Mutating a nanobody against a DUF29 protein

The target, a DUF29 domain-containing protein from Oscillatoriophycideae: MGRSEKTAVKSLSLQITIHLLLYQFWTTERERNSNHWAAEMITFRVQLEDKLTTDLSKFLELELDNIYENARLIAEKKTGLKNLPIICPYSLTQILEKQWFPDTDNQ

The starting nanobody: QVQLQQSGGGLVQAGGSLRLSCAASGRTSSLLTMGWFRQAPGKEREFVGGIKWIGSTTTYADSVRGRFTISRDDAKATVYLQMNSLKPEDTAVYYCATGLAVTPRELLTDESIWGQGTQVTVSS

Structure prediction before any mutation:
């Protein structure tokens, strides 16, 4: 398993996780942007599924907390929000599932 | 720690049906596949069928295709194996497994989380 493959799946997972945070928590922009964010997430999830192997899934599970911490910092800078969860609220399965989106009723 | 608790099984006449259950407990949130395997006396453990959580894709061994169906109940964290049209050749201890394998067939390793096994006996 090459370093470029690990970098690629981390980058895709990061992008998905950033968009999950925007979709779930950036409520003032959701009405205007949620379809766009959902489409972007599906695009990244398709690419991630195409690259994913059992070894890379193990790698992502080990890296999930680090990926989330970076996603949280980026999302905070994009949105100005100060209250995003400190602990990753998403599982690897949720990150990978093309048609899954967070429940927006939990504000 | 993830644990798998199996239930169902037993003795049934050929042509009959049984449903096996595999209930997961603990931290299940990052598991990607669930698989069913069986081991008949004197034989190696073999793949029966499995499910990928992504897309809910199921796959089956040729010997059970059309007779066995896998389903899931996410609220109960449970996967079911519905076994129809049972044959004496289906007699085995059935095991469920789960883990980070991207295909259910790849779950046949020591790294997977295994259920305790349940006996299915099909009489002629």
């Amino acid at each position: 398993m090459g370093r470029s493959e690990k970098t690629a799946v981390k980058s895709l997972s990061l992008q998905i996780t950033i968009h999950l945070l925007l979709y779930q928590f950036w409520t003032t922009e959701r009405e205007r942007n949620s379809n766009h964010w959902a489409a972007e997430m599906i695009t990244f999830r398709v690419q991630l599924e195409d690259k994913l192997t059992t070894d890379l899934s193990k790698f992502l599970e080990l890296e999930l907390d680090n990926i989330y911490e970076n996603a949280r910092l980026i999302a905070e800078k994009k949105t100005g929000l100060k209250n995003l969860p400190i602990i990753c609220p998403y599982s690897l399965t949720q990150i990978l599932e093309k048609q899954w989106f967070p429940d927006t009723d939990n504000q | 720690q993830v644990q798998l608790q199996q239930s169902g099984g037993g003795l049934v006449q050929a042509g009959g049906s049984l449903r096996l259950s595999c209930a997961a407990s603990g931290r299940t949130s990052s598991l990607l596949t669930m698989g069913w395997f069986r081991q008949a006396p004197g034989k190696e453990r073999e793949f029966v069928g499995g499910i990928k959580w992504i897309g809910s894709t199921t796959t089956y061994a040729d010997s059970v295709r059309g007779r066995f169906t896998i389903s899931r109940d996410d609220a109960k964290a449970t996967v079911y194996l519905q076994m129809n049209s049972l044959k004496p050749e289906d007699t085995a201890v059935y095991y469920c497994a789960t883990g980070l394998a991207v295909t259910p067939r790849e779950l046949l390793t020591d790294e997977s989380i295994w259920g305790q096994g349940t006996q299915v006996t099909v009489s002629s």

The site was largely helical, taking in target residues Leu52 to Glu61 and a second stretch around Leu92 and Leu96. The nanobody's CDR3 loop lay against the first stretch, while CDR1 and CDR2 mainly met the second. Residues are numbered sequentially along each chain, not by an antibody scheme. All structures and outcomes here were computed, not measured.

Every mutation was in the nanobody. Each variant was built on and compared with the template, the best design so far, and its mutations were kept only if it became the new template.

1. Predicted affinity following Leu100 to Met turned out lower. In CDR3, leucine had packed against target Lys58 and Glu61 while its backbone hydrogen-bonded to target Ser57. The variant could not be placed reliably, suggesting that hydrophobicity alone was not enough and leucine's shape mattered.

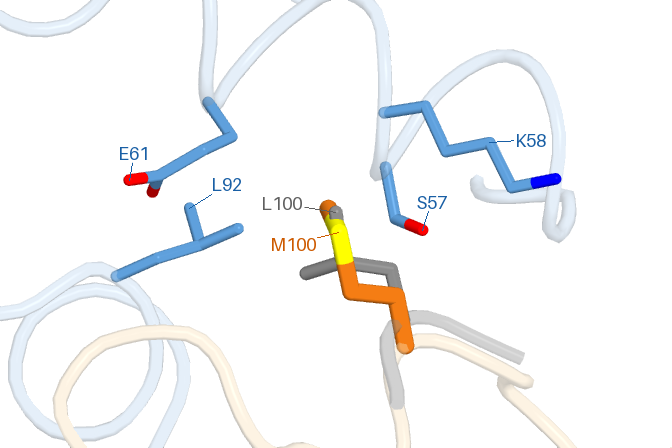
Leu100 to Met near target Ser57, Lys58 and Glu61, with the old side chain gray, the new one orange and target residues blue. Dashes in these pictures mark polar contacts in a single prediction; the text counts only contacts that most of the models share.

2. What Ser30 to Asn, Leu100 to Lys and Ala101 to Pro did together was sharply reduce predicted binding. Ser30, in CDR1, had hydrogen-bonded to target Glu61 and leaned on target Leu92, while Ala101 only grazed target Thr54. No dependable pose emerged. Lysine may have been repelled by target Lys58, or proline may have bent CDR3.

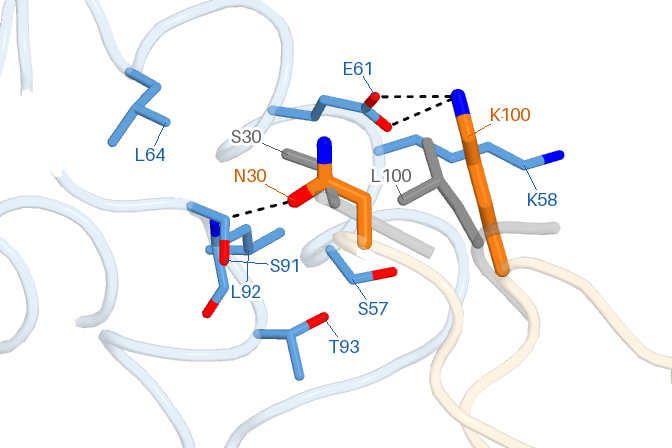
Ser30 to Asn and Leu100 to Lys near target Lys58, Glu61 and Leu92.

3. Next to the template, the variant with Leu31 to Tyr, Leu32 to Gln and Leu100 to Ile was predicted to bind far worse. In CDR1, Leu31 had made a backbone hydrogen bond to target Thr93, and Leu32 had rested on target Leu96. The new complex was uncertain, and no single mutation could be blamed.

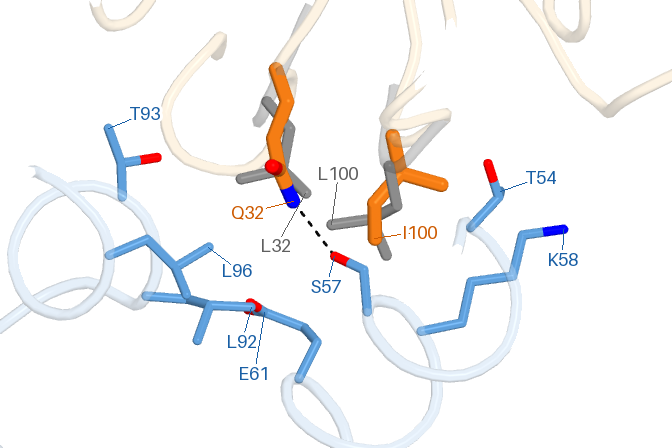
Leu100 to Ile and Leu32 to Gln near target Lys58, Glu61 and Leu96.

4. With Leu32 to Pro, modelled recognition of the target deteriorated greatly. No clear binding mode remained. Proline is shorter and constrains the backbone, so it probably could not reproduce leucine's hydrophobic contact with target Leu96.

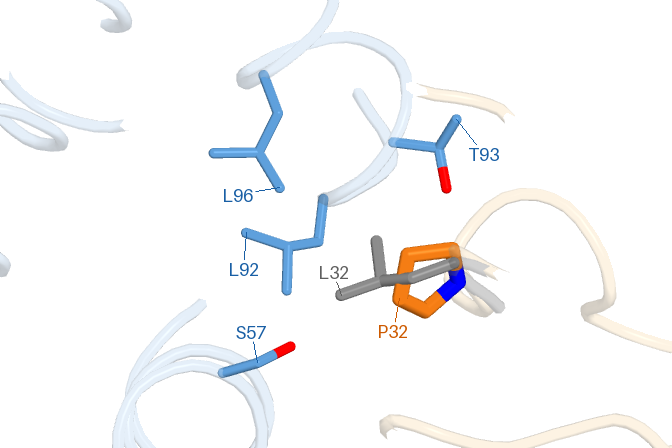
Leu32 to Pro near target Leu92 and Leu96.

5. Once Glu111 was changed to Met, the predicted interaction weakened severely. This CDR3 glutamate had formed a salt bridge with target Lys58, which neutral methionine cannot make. The pose became unreliable, suggesting that the charge pair helped anchor the loop.

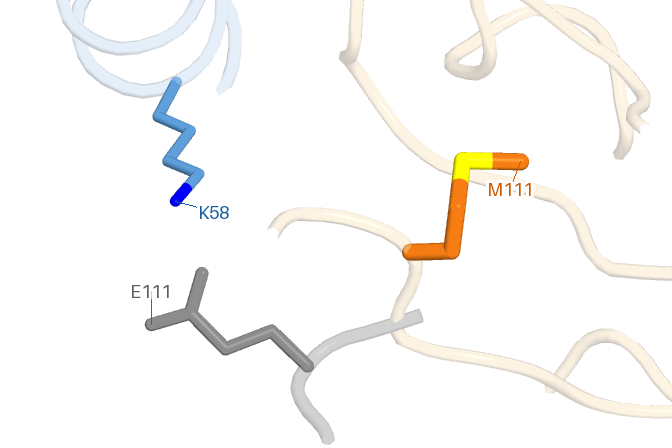
Glu111 to Met near target Lys58, with the variant laid onto the earlier design's pose.

6. The computed affinity conferred by Ser29 to Asn roughly equalled the template's. In CDR1, serine had only brushed target Ser91, Leu92 and Thr93. Asparagine settled against target Ser91, apparently too modest a gain to matter, and was not kept.

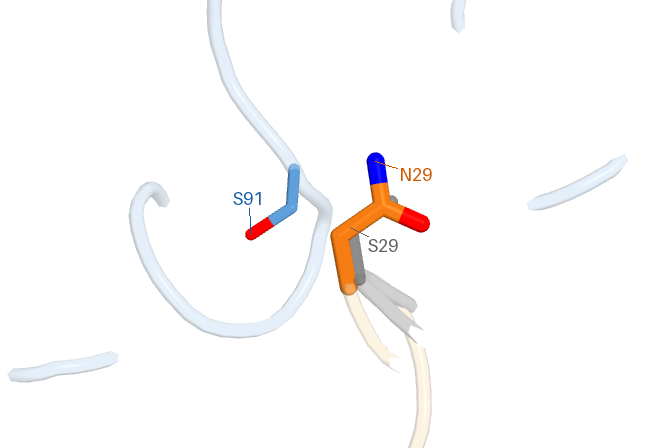
Ser29 to Asn beside target Ser91.

7. Predicted affinity following Ser29 to Arg and Trp53 to Phe turned out higher. The long, positive arginine packed against target Leu64 and Ser91, formed a salt bridge with target Asp65 and shared a backbone hydrogen bond with target Leu92. Nanobody Ser30 also gained packing against target Glu61. Position 53, in CDR2, was marginal with either ring. The contacts pointed to arginine, though it was not tested alone. This variant became the template.

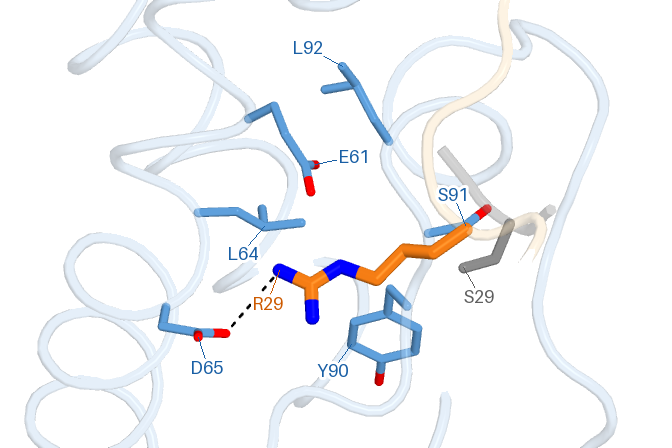
Ser29 to Arg near target Leu64, Asp65, Ser91 and Leu92.

8. What Leu31 to Val did was leave predicted binding about as it was. The hydrogen bond to target Thr93 survived, as it came from the backbone. Nearby, Ser30 gained a hydrogen bond to the backbone of target Leu92, while it and Arg29 lost some packing. Leucine was retained.

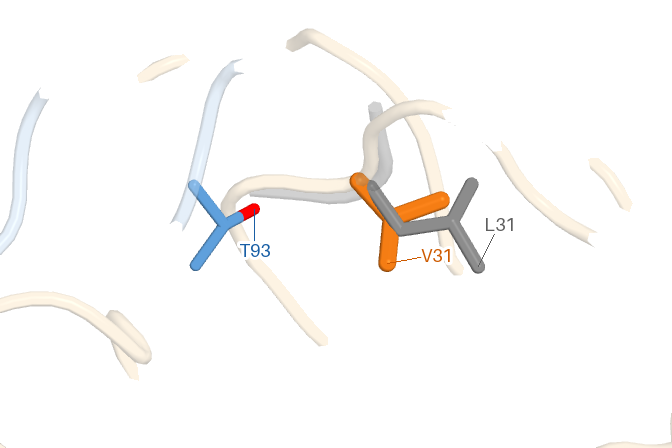
Leu31 to Val beside target Thr93.

9. Next to the template, the variant with Arg29 to Ser and Ser30 to Lys was expected to bind much worse. It removed the arginine that paired with target Asp65, and no trustworthy pose was found. Lysine might seem a natural partner for target Glu61, but it may have been too long for serine's place between that residue and target Leu92.

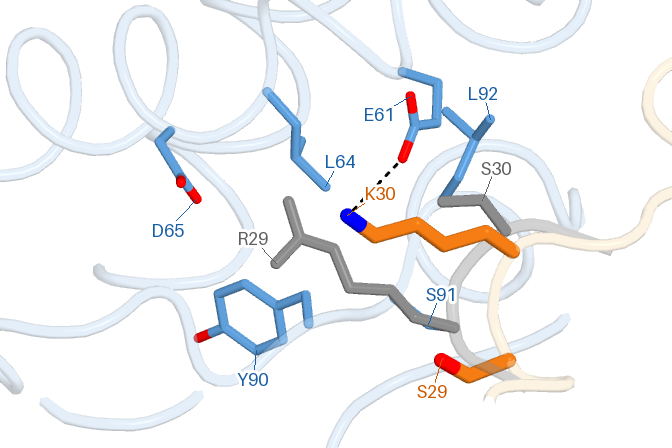
Arg29 to Ser and Ser30 to Lys near target Glu61, Asp65 and Leu92.

10. With Glu106 to Ala, predicted recognition deteriorated markedly. The CDR3 glutamate had hydrogen-bonded to target Thr54, which alanine hardly reached, and Arg29 also lost its packing against target Leu64. A hydrogen-bond acceptor with enough reach seemed important here.

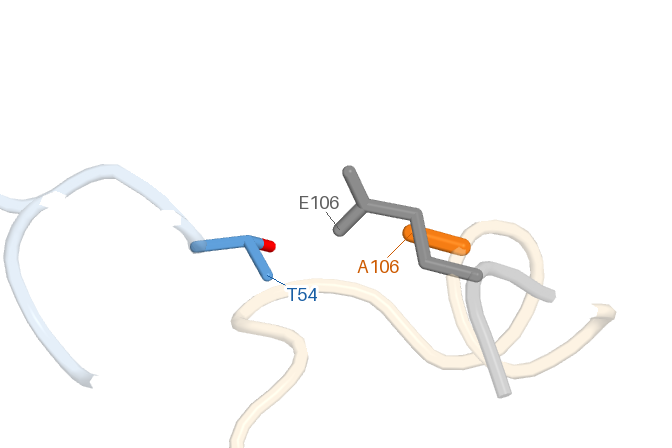
Glu106 to Ala beside target Thr54.

11. Once Arg29 to Ile, Ile54 to Leu and Leu100 to Tyr were introduced, the modelled interaction weakened greatly. Isoleucine could not replace arginine's salt bridge, and tyrosine added bulk beside target Lys58 and Glu61. Ile54, in CDR2, had lain against target Leu96 and Glu97. With the pose unresolved, these effects could not be separated.

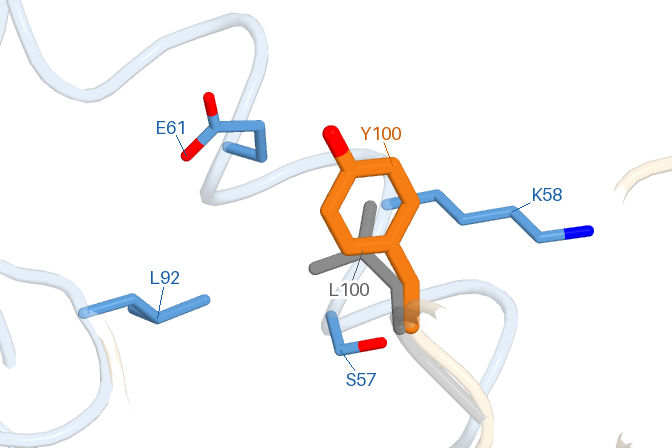
Leu100 to Tyr near target Lys58 and Glu61, with the variant laid onto the earlier design's pose.

12. The predicted affinity conferred by Leu32 to Pro, now in the Arg29 background, trailed the template's by far. Leucine here had contacted both target Leu92 and Leu96. The complex was again ill-defined, so the earlier gain did not compensate for proline.

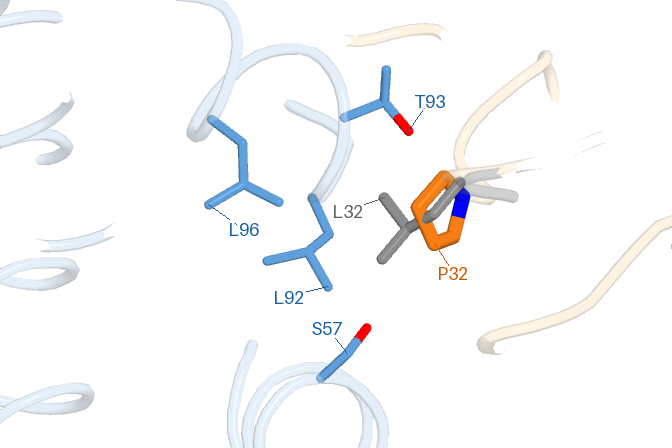
Leu32 to Pro near target Leu92, Thr93 and Leu96.

13. Computed affinity following Leu32 to Arg turned out much lower. The variant had no convincing placement, and a charged group probably suited target Leu92 and Leu96 poorly. Together with the proline results, this suggested that the patch needed leucine-like hydrophobic packing.

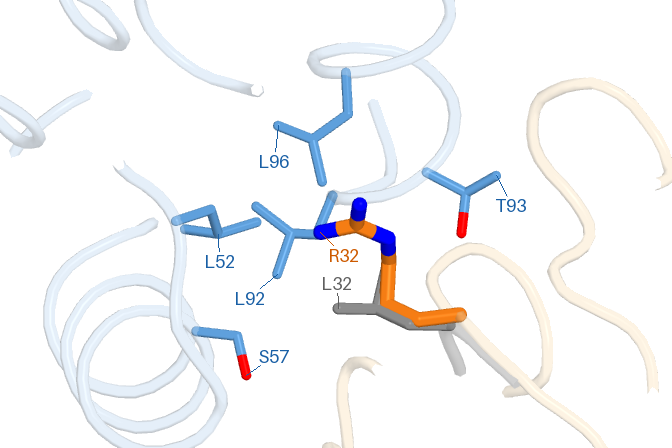
Leu32 to Arg near target Leu92 and Leu96, with the variant laid onto the earlier design's pose.

14. What Ser30 to Asn, Leu32 to Gln and Leu100 to Tyr did together was greatly reduce predicted binding. The pose was uncertain. Polar glutamine faced the target's leucine patch and a large ring replaced the leucine beside target Lys58, either of which could have masked the asparagine's effect.

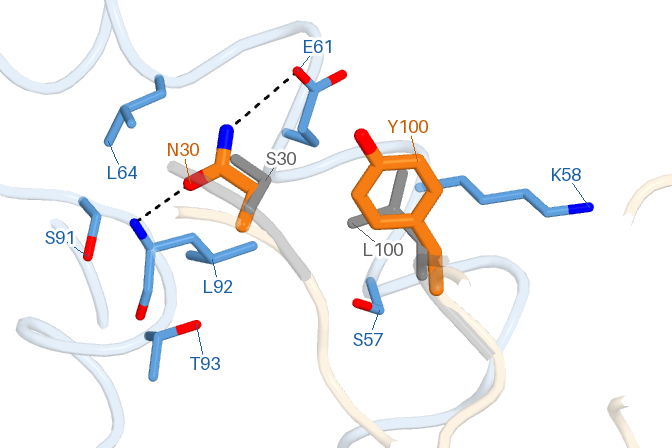
Ser30 to Asn and Leu100 to Tyr near target Lys58, Glu61 and Leu92.

15. Next to the template, the variant with Ser30 to Asp and Leu100 to Phe was predicted to bind far worse. Aspartate hydrogen-bonded to the backbone of target Leu92 but brought a negative charge close to target Glu61. Phenylalanine kept the backbone bond to target Ser57 yet lost the packing against target Lys58. Arg29 also lost hold of target Leu64 and Asp65. Repulsion and poorer fit may both have contributed.

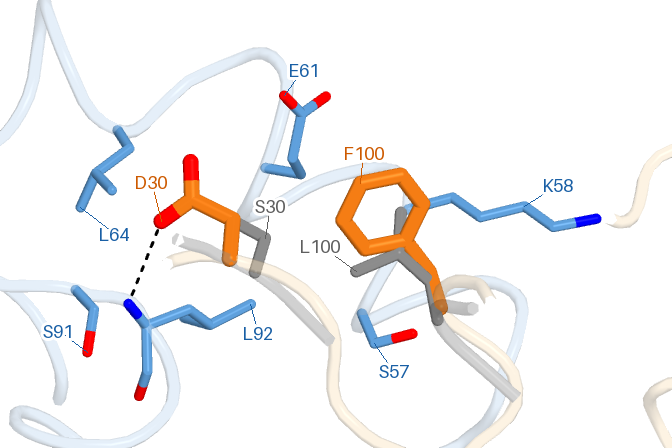
Leu100 to Phe and Ser30 to Asp near target Ser57, Lys58, Glu61 and Leu92.

16. With Ile54 to Val, modelled recognition improved. Although a carbon smaller, valine kept the packing against target Leu96 and Glu97 and added target Thr93. Nanobody Lys52 also gained a salt bridge with target Glu49, so the shorter side chain may have let CDR2 sit closer. This variant became the template.

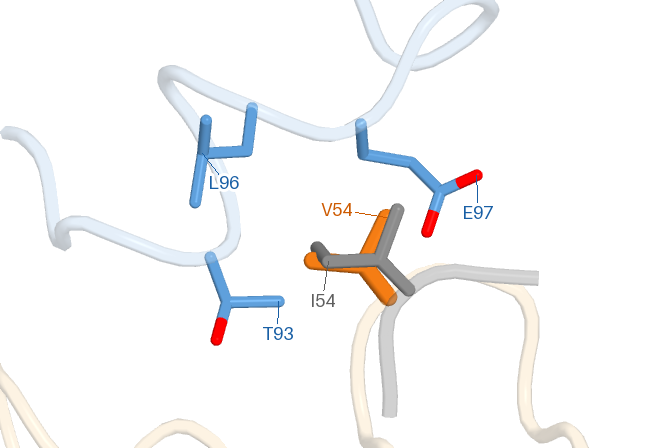
Ile54 to Val near target Thr93, Leu96 and Glu97.

17. Once Ser30 to Ile, Lys52 to Arg and Val54 to Arg were introduced, the predicted interaction weakened sharply. No reliable complex was obtained. Arginine preserved the charge that had paired Lys52 with target Glu49, but at position 54 it may have crowded valine's spot against target Leu96. Isoleucine also removed the polar side chain facing target Glu61.

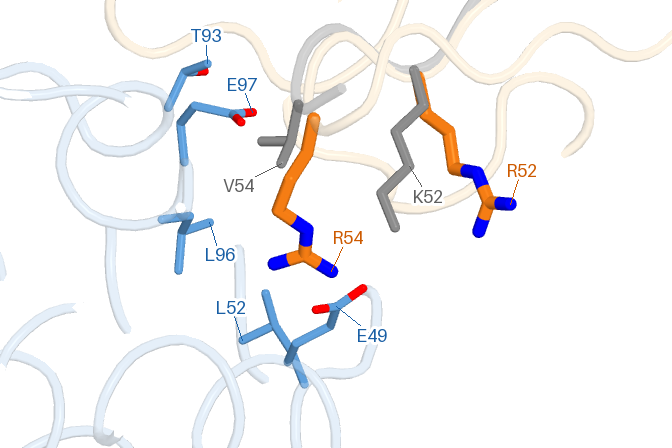
Val54 to Arg and Lys52 to Arg near target Glu49, Leu96 and Glu97.

18. The predicted affinity conferred by Ser30 to Asn, Ser56 to Asn and Val102 to Ile exceeded the template's. Asn30 still packed against target Glu61 and Leu92 but hydrogen-bonded to the latter's backbone instead of to the glutamate. Like valine, Ile102 in CDR3 covered target Leu52, Thr53 and Thr54, with a backbone bond to the last. Position 56, in CDR2, made no lasting contact before or after.

Arg29 traded its bonds with target Asp65 and Leu92 for hydrogen bonds to the backbones of target Cys88 and Tyr90, and Leu31 lost its bond to target Thr93. No one mutation could be credited, though Asn30's presence suggested that other mutations had hurt variants 2 and 14. This variant became the template.

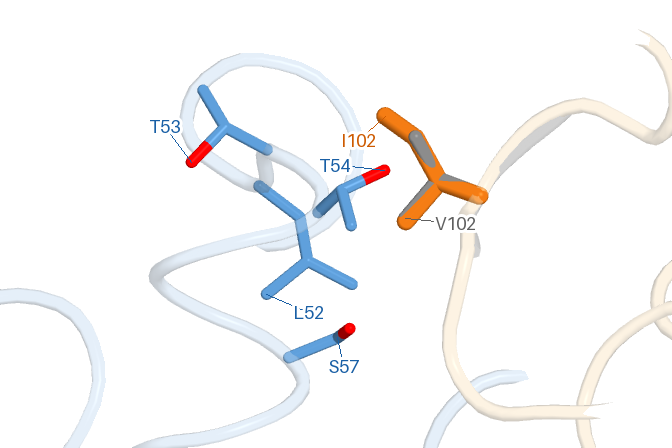
Val102 to Ile near target Leu52, Thr53 and Thr54.

19. Predicted affinity following Arg29 to Ser, Gly55 to Asn and Ile102 to Val turned out far lower. Arginine had hydrogen-bonded to the backbone of target Cys88, Pro89 and Tyr90, whereas serine only skimmed target Ser91 and Leu92. In CDR2, Asn55 lost glycine's backbone bond to target Glu97, perhaps because that geometry needed glycine's flexibility. Val102 kept isoleucine's contacts, making the other two mutations likelier causes.

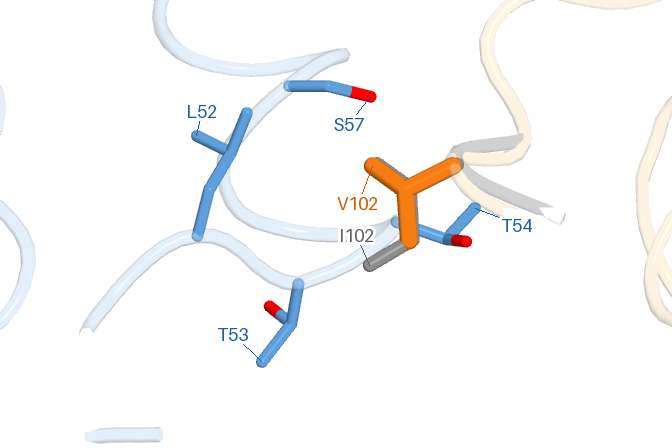
Ile102 to Val near target Leu52, Thr53 and Thr54.

Variant 18 was the best design overall, carrying Arg29, Asn30, Phe53, Val54, Asn56 and Ile102. It had a confidently modelled interface and was predicted to bind far better than the starting nanobody.

Its sequence: QVQLQQSGGGLVQAGGSLRLSCAASGRTRNLLTMGWFRQAPGKEREFVGGIKFVGNTTTYADSVRGRFTISRDDAKATVYLQMNSLKPEDTAVYYCATGLAITPRELLTDESIWGQGTQVTVSS

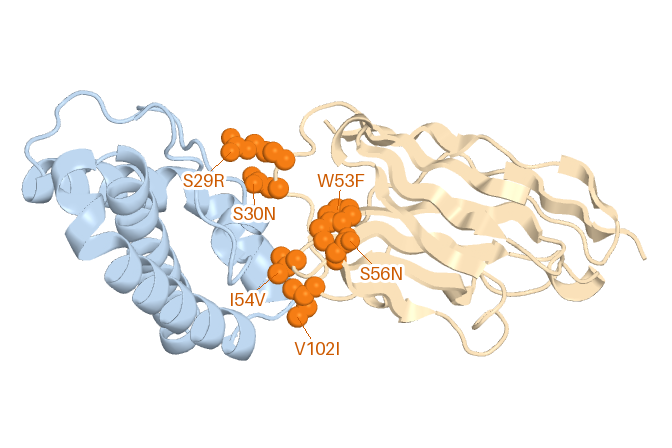
The final complex, with the target pale blue, the nanobody pale orange and side chains that differ from the start as orange spheres.

For this target, the predictions favored a CDR1 with a long hydrogen-bond donor, Arg29, reaching the target's Cys88 to Tyr90 loop, a small neutral polar residue at 30 beside target Glu61, and Leu32 against target Leu92. In CDR2 they favored compact Val54 against target Leu96, with Gly55 bonding to target Glu97. In CDR3 they favored Leu100 against target Lys58 and Glu61, isoleucine or valine at 102, Glu106 for target Thr54 and Glu111 for target Lys58.

They disfavored proline or arginine at 32, methionine at 100, and removing either CDR3 glutamate. On the weaker evidence of combined mutations, they also argued against a charge at 30, rings at 100, arginine at 54 and giving up Arg29 or Gly55.